# Mutating a minibinder against UPF0102 protein SAMN05660299_02097

The target is UPF0102 protein SAMN05660299_02097, from Bacillota.

Target sequence: MKDKELGNLGESLAVKYLRNHGYTILIKNFRTRIGEIDIIAQKNNMIIFIEVKTRISFHYGRPSEAVEYRKQYKLKKVAEGYLTQKNSWNSPCRFDVIEVMAGADKNYRIHHIKNAFIVSY

Starting binder sequence: QELKENMKITVSQDDDYVEATLKITPEDGDEEDASFVIAYYDLDGDPDDDEDIESNTFFFFDEGNIEDLDKYKKALIEAIKKYLKEQ

The two are predicted to dock like this:
Amino acid sequence: MKDKELGNLGESLAVKYLRNHGYTILIKNFRTRIGEIDIIAQKNNMIIFIEVKTRISFHYGRPSEAVEYRKQYKLKKVAEGYLTQKNSWNSPCRFDVIEVMAGADKNYRIHHIKNAFIVSY
Amino acid sequence: QELKENMKITVSQDDDYVEATLKITPEDGDEEDASFVIAYYDLDGDPDDDEDIESNTFFFFDEGNIEDLDKYKKALIEAIKKYLKEQ
């Protein structure tokens, strides 16, 4: 596997996973001045905002809740920009994380965390 | 090893990889209940060497438990080998 393409492989695998499970990909790499969302998808009239993480192991500690909360807030703002731009305010939405986890023996697992953080207004 | 009717393998290629996808539909379930095992073989290796294909293929699968995973990996590797020989 090419080192430069490992991150791109993770996103490509996430897109394939989503399509295989009935999601429609609306946009990839949606960028604003505030930040970006890796994948925006739709299933059953719901808009799903997706962060893709490629991981090798869990021996590093997770970020503190304060850091994750600030990232979550930033992602909420980017998602609001998308919903405003598309005039999709009334659509139900949620935030998911897809972890592409590199295991032993060249095995990669998907861990799809639905509703990874709560959207509250 | 022979695949059941509820299993389907497709193979495709881009510039960097040969991709083989096994779709497993539960006998009592719908297409939405399918599980997937995907194999990627990196074309930077030696695609004429069966041992390189076996050792340099990586696998991508759903987080759920997939019984007989080793059998499915073998089927995917054989599909990649067949595809590469037909090129």

All structures and outcomes here are computed predictions, not measurements, and real binding may differ.

## T to Y at position 57

What happens when binder T57, in strand 4, becomes tyrosine?

Predicted binding is improved, and this variant becomes the parent sequence, the base for further mutations. The starting binder cannot be placed reliably on the target. The variant can, but Y57 only grazes target K106, which does little to explain the gain.

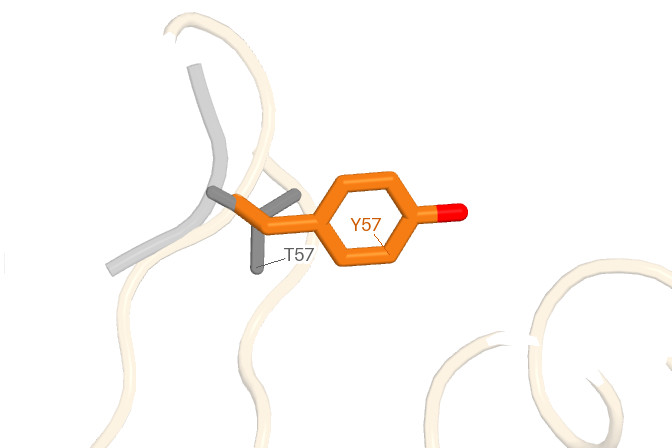
T to Y at position 57, with the old side chain gray and the new one orange; target residues, blue in close-ups, are too distant to appear here. These views use one predicted model apiece and draw its polar contacts as dashes; the text counts only contacts that most of the models share.

## D to Y at position 16

How does the binder respond to tyrosine in place of its loop residue D16?

Predicted binding is essentially unchanged, and the parent sequence stands. The aspartate only brushes target M1 and the tyrosine finds no lasting partner, suggesting a peripheral position.

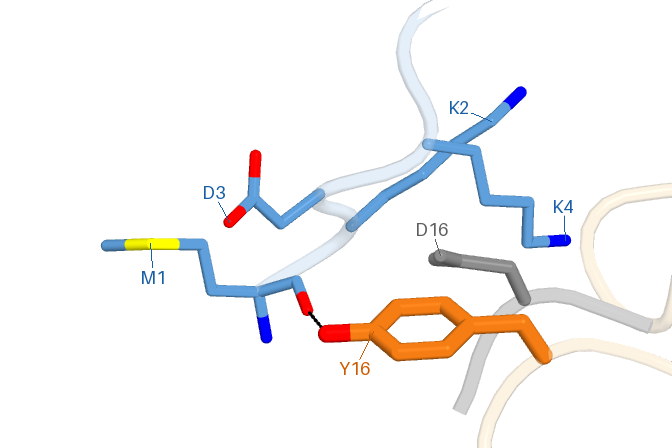
D to Y at position 16, with target M1, K2, D3 and K4.

## D to F at position 62

What does phenylalanine do in place of binder D62, in strand 4?

It causes a large predicted loss and is discarded. D62 rests against target Y17 and hydrogen-bonds to target H21, whereas the variant has no dependable placement. Phenylalanine cannot make that bond, and its bulk may also fit poorly.

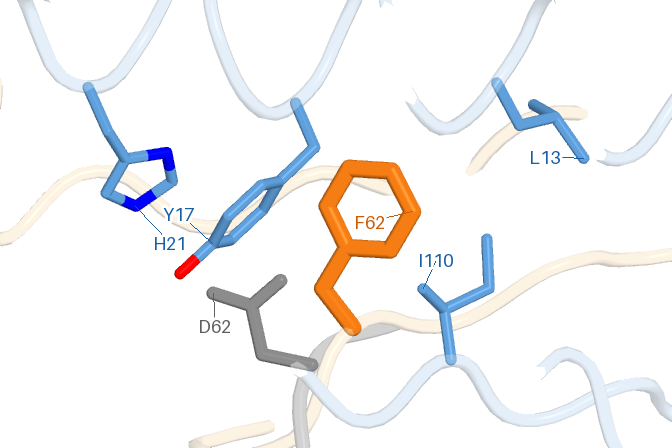
D to F at position 62, with target L13, Y17, H21 and I110.

## I to S at position 38

What follows from changing binder I38, in strand 3, to serine?

The variant is a better predicted binder and becomes the parent sequence. I38 lies against target K16, while S38 has no persistent target contact. A small polar residue may suit the surroundings of that charged lysine better than a branched hydrophobic one.

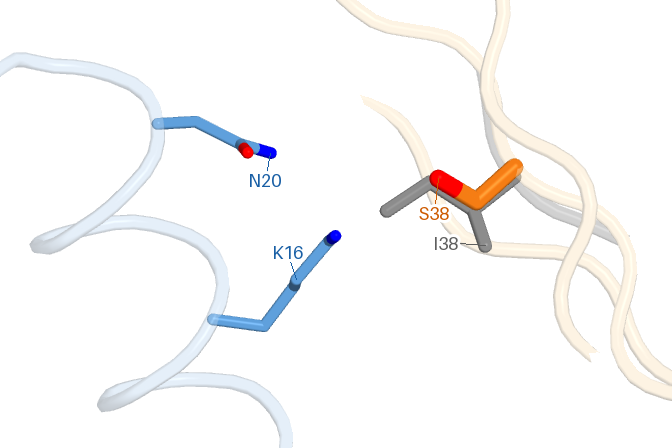
I to S at position 38, with target K16 and N20.

## F to L at position 36

How does leucine compare with binder F36, also in strand 3?

It underperforms in silico, so F36 stays. The ring contacts target N20 and H21, but leucine reaches only N20, and a backbone hydrogen bond from binder S55 to target K106 disappears. A broad, flat ring may cover this helical patch better.

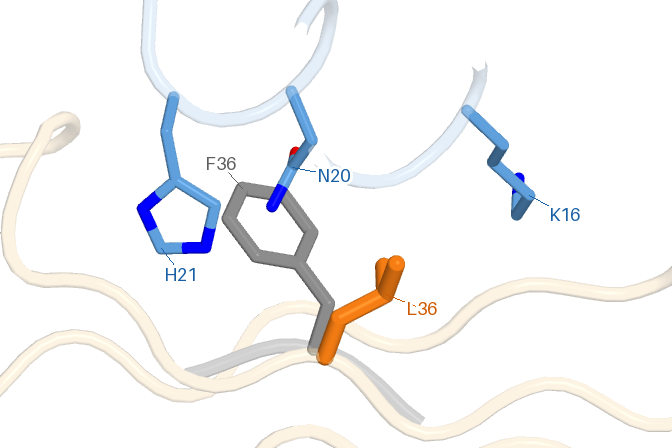
F to L at position 36, with target K16, N20 and H21.

## S to E at position 55

Does it matter if binder S55, in helix 1, becomes glutamate?

The predicted effect is neutral, and the mutation is not kept. Either residue makes a backbone hydrogen bond to target K106. A new one, from the backbone of binder G64 to target R109, brings no evident benefit.

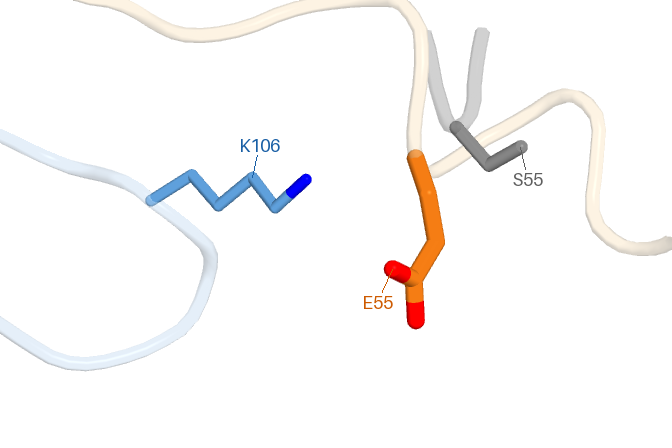
S to E at position 55, with target K106.

## F to Y at position 58

What comes of adding a hydroxyl to binder F58, in strand 4?

Predicted binding is about the same, and F58 remains. Tyrosine still lies against target K106 and Y108, though it loses target L9, and binder S55 loses its backbone bond to target K106. Either aromatic ring seems adequate here.

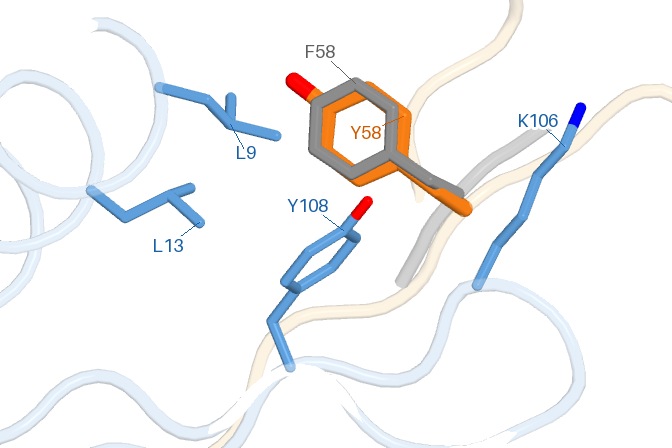
F to Y at position 58, with target L9, L13, K106 and Y108.

## E to P at position 63

How does proline fare in place of the binder's loop residue E63?

Predicted binding is reduced, and the variant is dropped. E63 forms a backbone-to-backbone hydrogen bond with target I110 and leans on target H111; proline keeps neither contact. Its constrained backbone and missing amide hydrogen probably disrupt the pairing, and a new backbone bond from binder E54 to target K106 does not compensate.

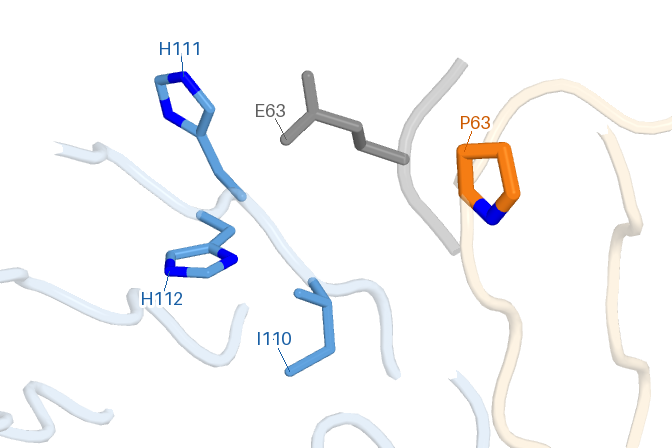
E to P at position 63, with target I110, H111 and H112.

## F to V at position 60

What if binder F60, in strand 4, shrinks to valine?

The result is a predicted gain, and V60 joins the parent sequence. Valine keeps the contacts with target L13, Y108 and I110, giving up only target Y17. Its branched shape favors strands, and it may fit this hydrophobic patch with less crowding.

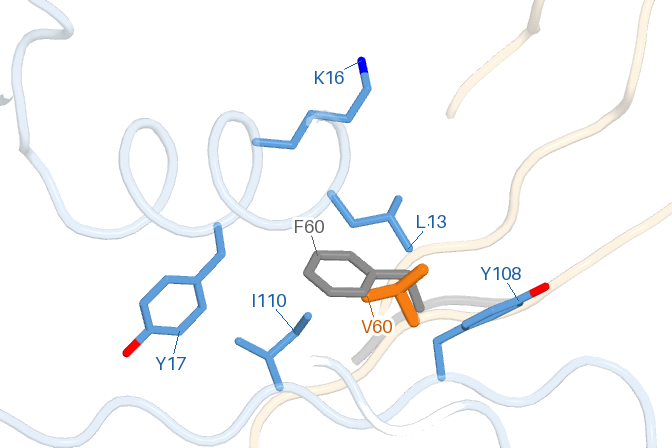
F to V at position 60, with target L13, K16, Y17, Y108 and I110.

## F to L at position 36, alongside V60

How does leucine at binder position 36 behave now that V60 is present?

The variant is again a poorer predicted binder, and F36 is retained. This time leucine touches both target N20 and H21, so losing H21 cannot be the whole explanation. Elsewhere, binder D62 separates from target Y17, while the binder's own Y17 meets target K16. Both leucine variants suggest that the ring's shape matters.

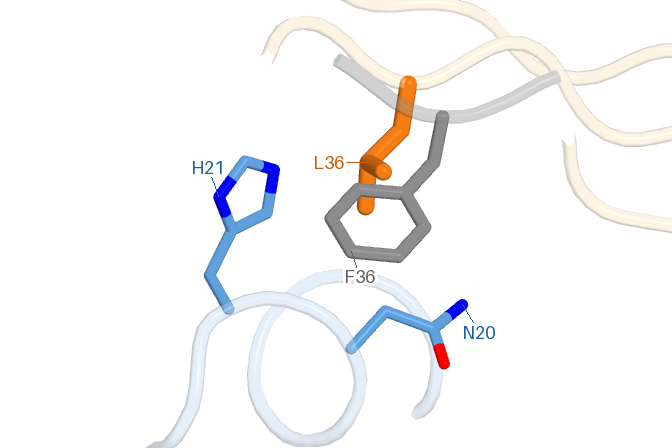
F to L at position 36, with target N20 and H21.

## D to N at position 33

What is the effect of removing the charge from binder D33?

Predicted binding holds level, and the parent sequence stays as it is. Neither residue at this loop position steadily engages the target, so the charge probably matters little.

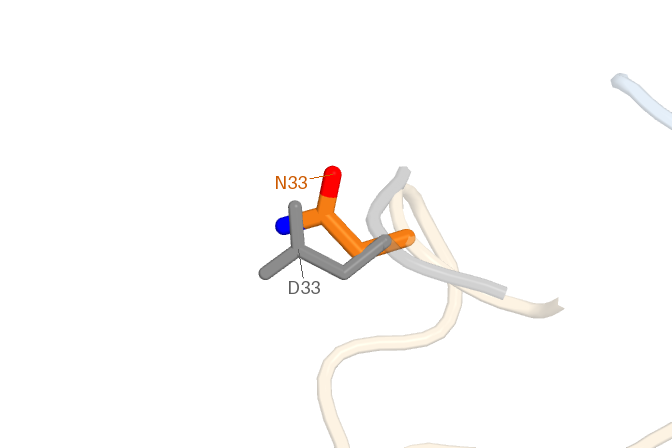
D to N at position 33, with no target residue near enough to show.

## Y to D at position 40

How does aspartate perform in place of binder Y40, in strand 3?

The predicted effect is strongly negative, so Y40 stays. Tyrosine sits against target L13 and K16. Aspartate trades that packing for a salt bridge with K16, while binder F61 gains contact with target Y108. The charge pair apparently cannot replace the ring's coverage of nonpolar surface.

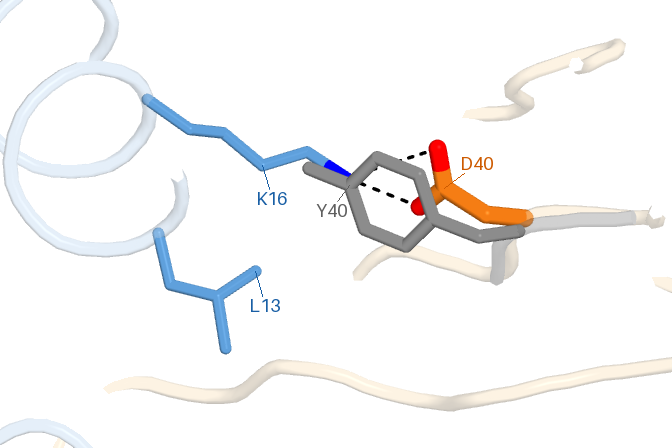
Y to D at position 40, with target L13 and K16.

## F to W at position 61

What happens when binder F61, in strand 4, grows to tryptophan?

There is a predicted loss, and the mutation is set aside. Both residues contact target N107 and R109 and pair with the backbone of target Y108 and I110. Tryptophan even adds packing against Y108, so the contacts do not explain the result.

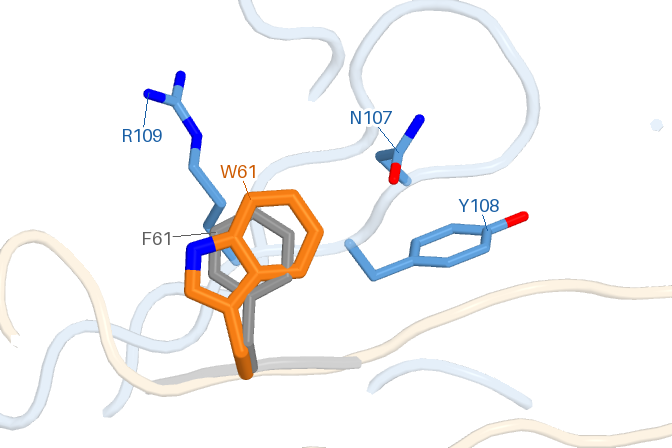
F to W at position 61, with target N107, Y108 and R109.

## F to V at position 59

How does valine compare with binder F59, in the same strand?

It reduces predicted binding and is not carried forward. The backbone bonds with target K106 and Y108 persist, and binder F61 gains packing against target Y108. The interface offers no clear cause, though the ring might support the binder's own fold.

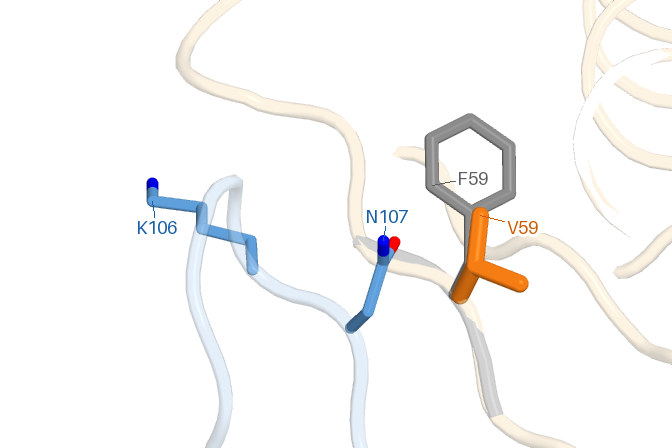
F to V at position 59, with target K106 and N107.

## F to E at position 58

What does a negative charge do in place of binder F58?

This variant is a far poorer predicted binder and is rejected. Glutamate still touches target K106 and Y108. New contacts also appear: binder Y17 with target K16, binder F61 with target Y108, and a hydrogen bond from binder S38 to target N20. Since tyrosine is tolerated here, the likely problem is putting a carboxylate where an aromatic surface belongs.

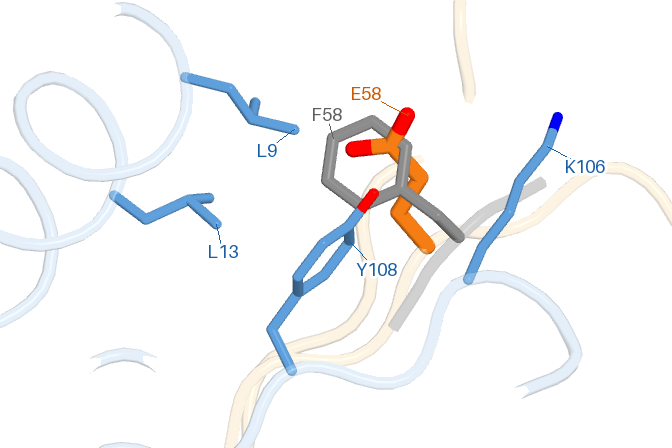
F to E at position 58, with target L9, L13, K106 and Y108.

## K to W at position 73

What results when binder K73, in helix 2, becomes tryptophan?

Predicted binding is sharply reduced, and K73 remains. Its hydrogen bond to target N107 gives way to simple packing, and the packing of binder F61 shifts from target N107 to Y108. The target's asparagine seems to favor a slender, flexible donor over a bulky ring.

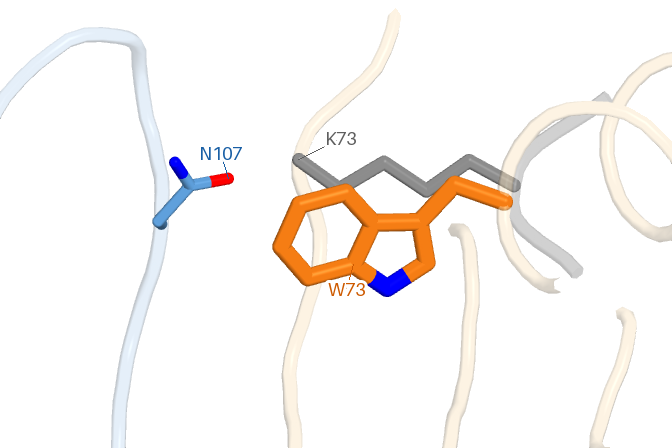
K to W at position 73, with target N107.

## I to E at position 66

How does glutamate fare in place of the binder's loop residue I66?

It outperforms the parent sequence in silico and is carried forward. Isoleucine has no stable target partner, whereas glutamate forms a salt bridge with target R109. Binder F61 also gains packing against target Y108. The charge pair probably helps because it sacrifices no existing target contact.

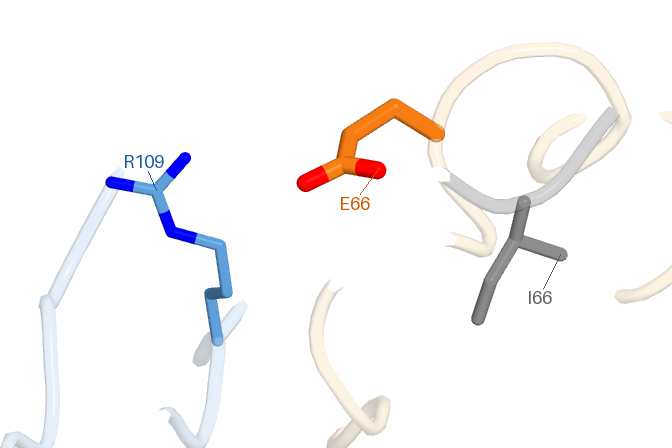
I to E at position 66, with target R109 and the old binder overlaid on the new pose.

## D to T at position 62

What if binder D62 becomes threonine, a small, uncharged polar residue?

The predicted loss is large, so D62 is kept. Threonine still meets target Y17 but lacks the hydrogen bond to target H21. Binder E63 also loses its bond to target H111, although binder F58 gains contact with target L13. Together with the phenylalanine variant, this suggests that the carboxylate and its bond matter more than size alone.

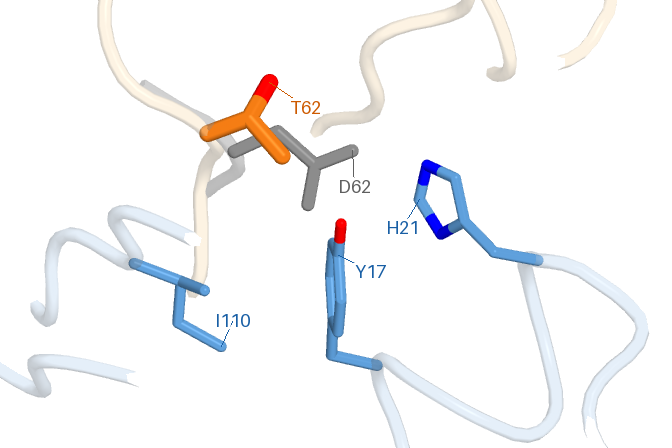
D to T at position 62, with target Y17, H21 and I110.

## Y to T at position 57

What happens when binder Y57 returns to threonine?

Predicted binding is about unchanged, and the parent sequence keeps Y57. Both residues merely skim target K106, and binder F61 loses contact with target N107 at no evident cost. The earlier advantage of tyrosine appears to depend on the rest of the sequence.

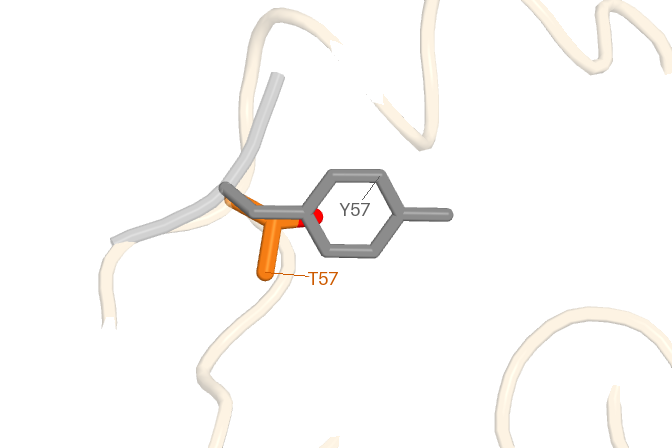
Y to T at position 57, with no target residue close enough to appear.

## The final design

Which design comes out best overall?

It combines I to S at position 38, T to Y at position 57, F to V at position 60 and I to E at position 66. It is a far better predicted binder than the start, with a confidently modelled interface.

Final binder sequence: QELKENMKITVSQDDDYVEATLKITPEDGDEEDASFVSAYYDLDGDPDDDEDIESNYFFVFDEGNEEDLDKYKKALIEAIKKYLKEQ

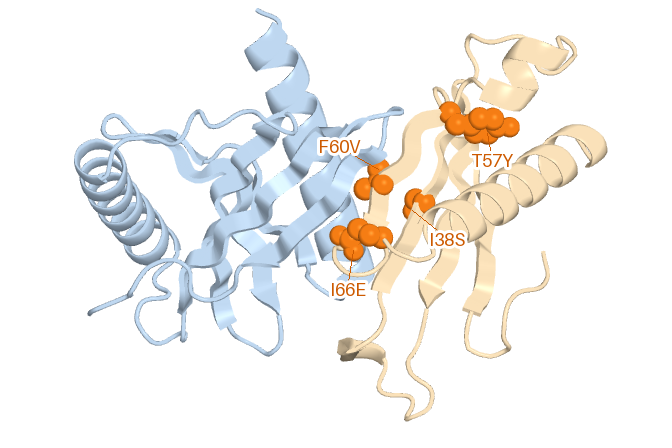
The final complex, with the target pale blue, the binder pale orange and side chains that differ from the start as orange spheres.

## What does this target want from a binder?

The predictions favor a binder strand and adjoining loop that pair, through the backbone of positions 59, 61 and 63, with target K106, Y108 and I110. Along it, they favor an aromatic ring at 58 against target K106 and Y108, phenylalanine at 59 and 61, and a compact valine at 60 against target L13 and I110. Facing the target's helical residues, they prefer F36 and Y40, with a small polar residue at 38.

Polar contacts complete the modelled interface. Binder D62, E63 and K73 hydrogen-bond to target H21, H111 and N107, respectively. Binder E66 forms a salt bridge with target R109, and binder E19, untested by mutation, forms one with target K16.

The predictions argue against replacing D62, putting acidic residues at 40 or 58, placing proline at 63, using tryptophan at 61 or 73, or trading the rings at 36 and 59 for smaller aliphatic groups. They favor a salt bridge added from an unengaged loop position, but not one gained at the expense of aromatic packing.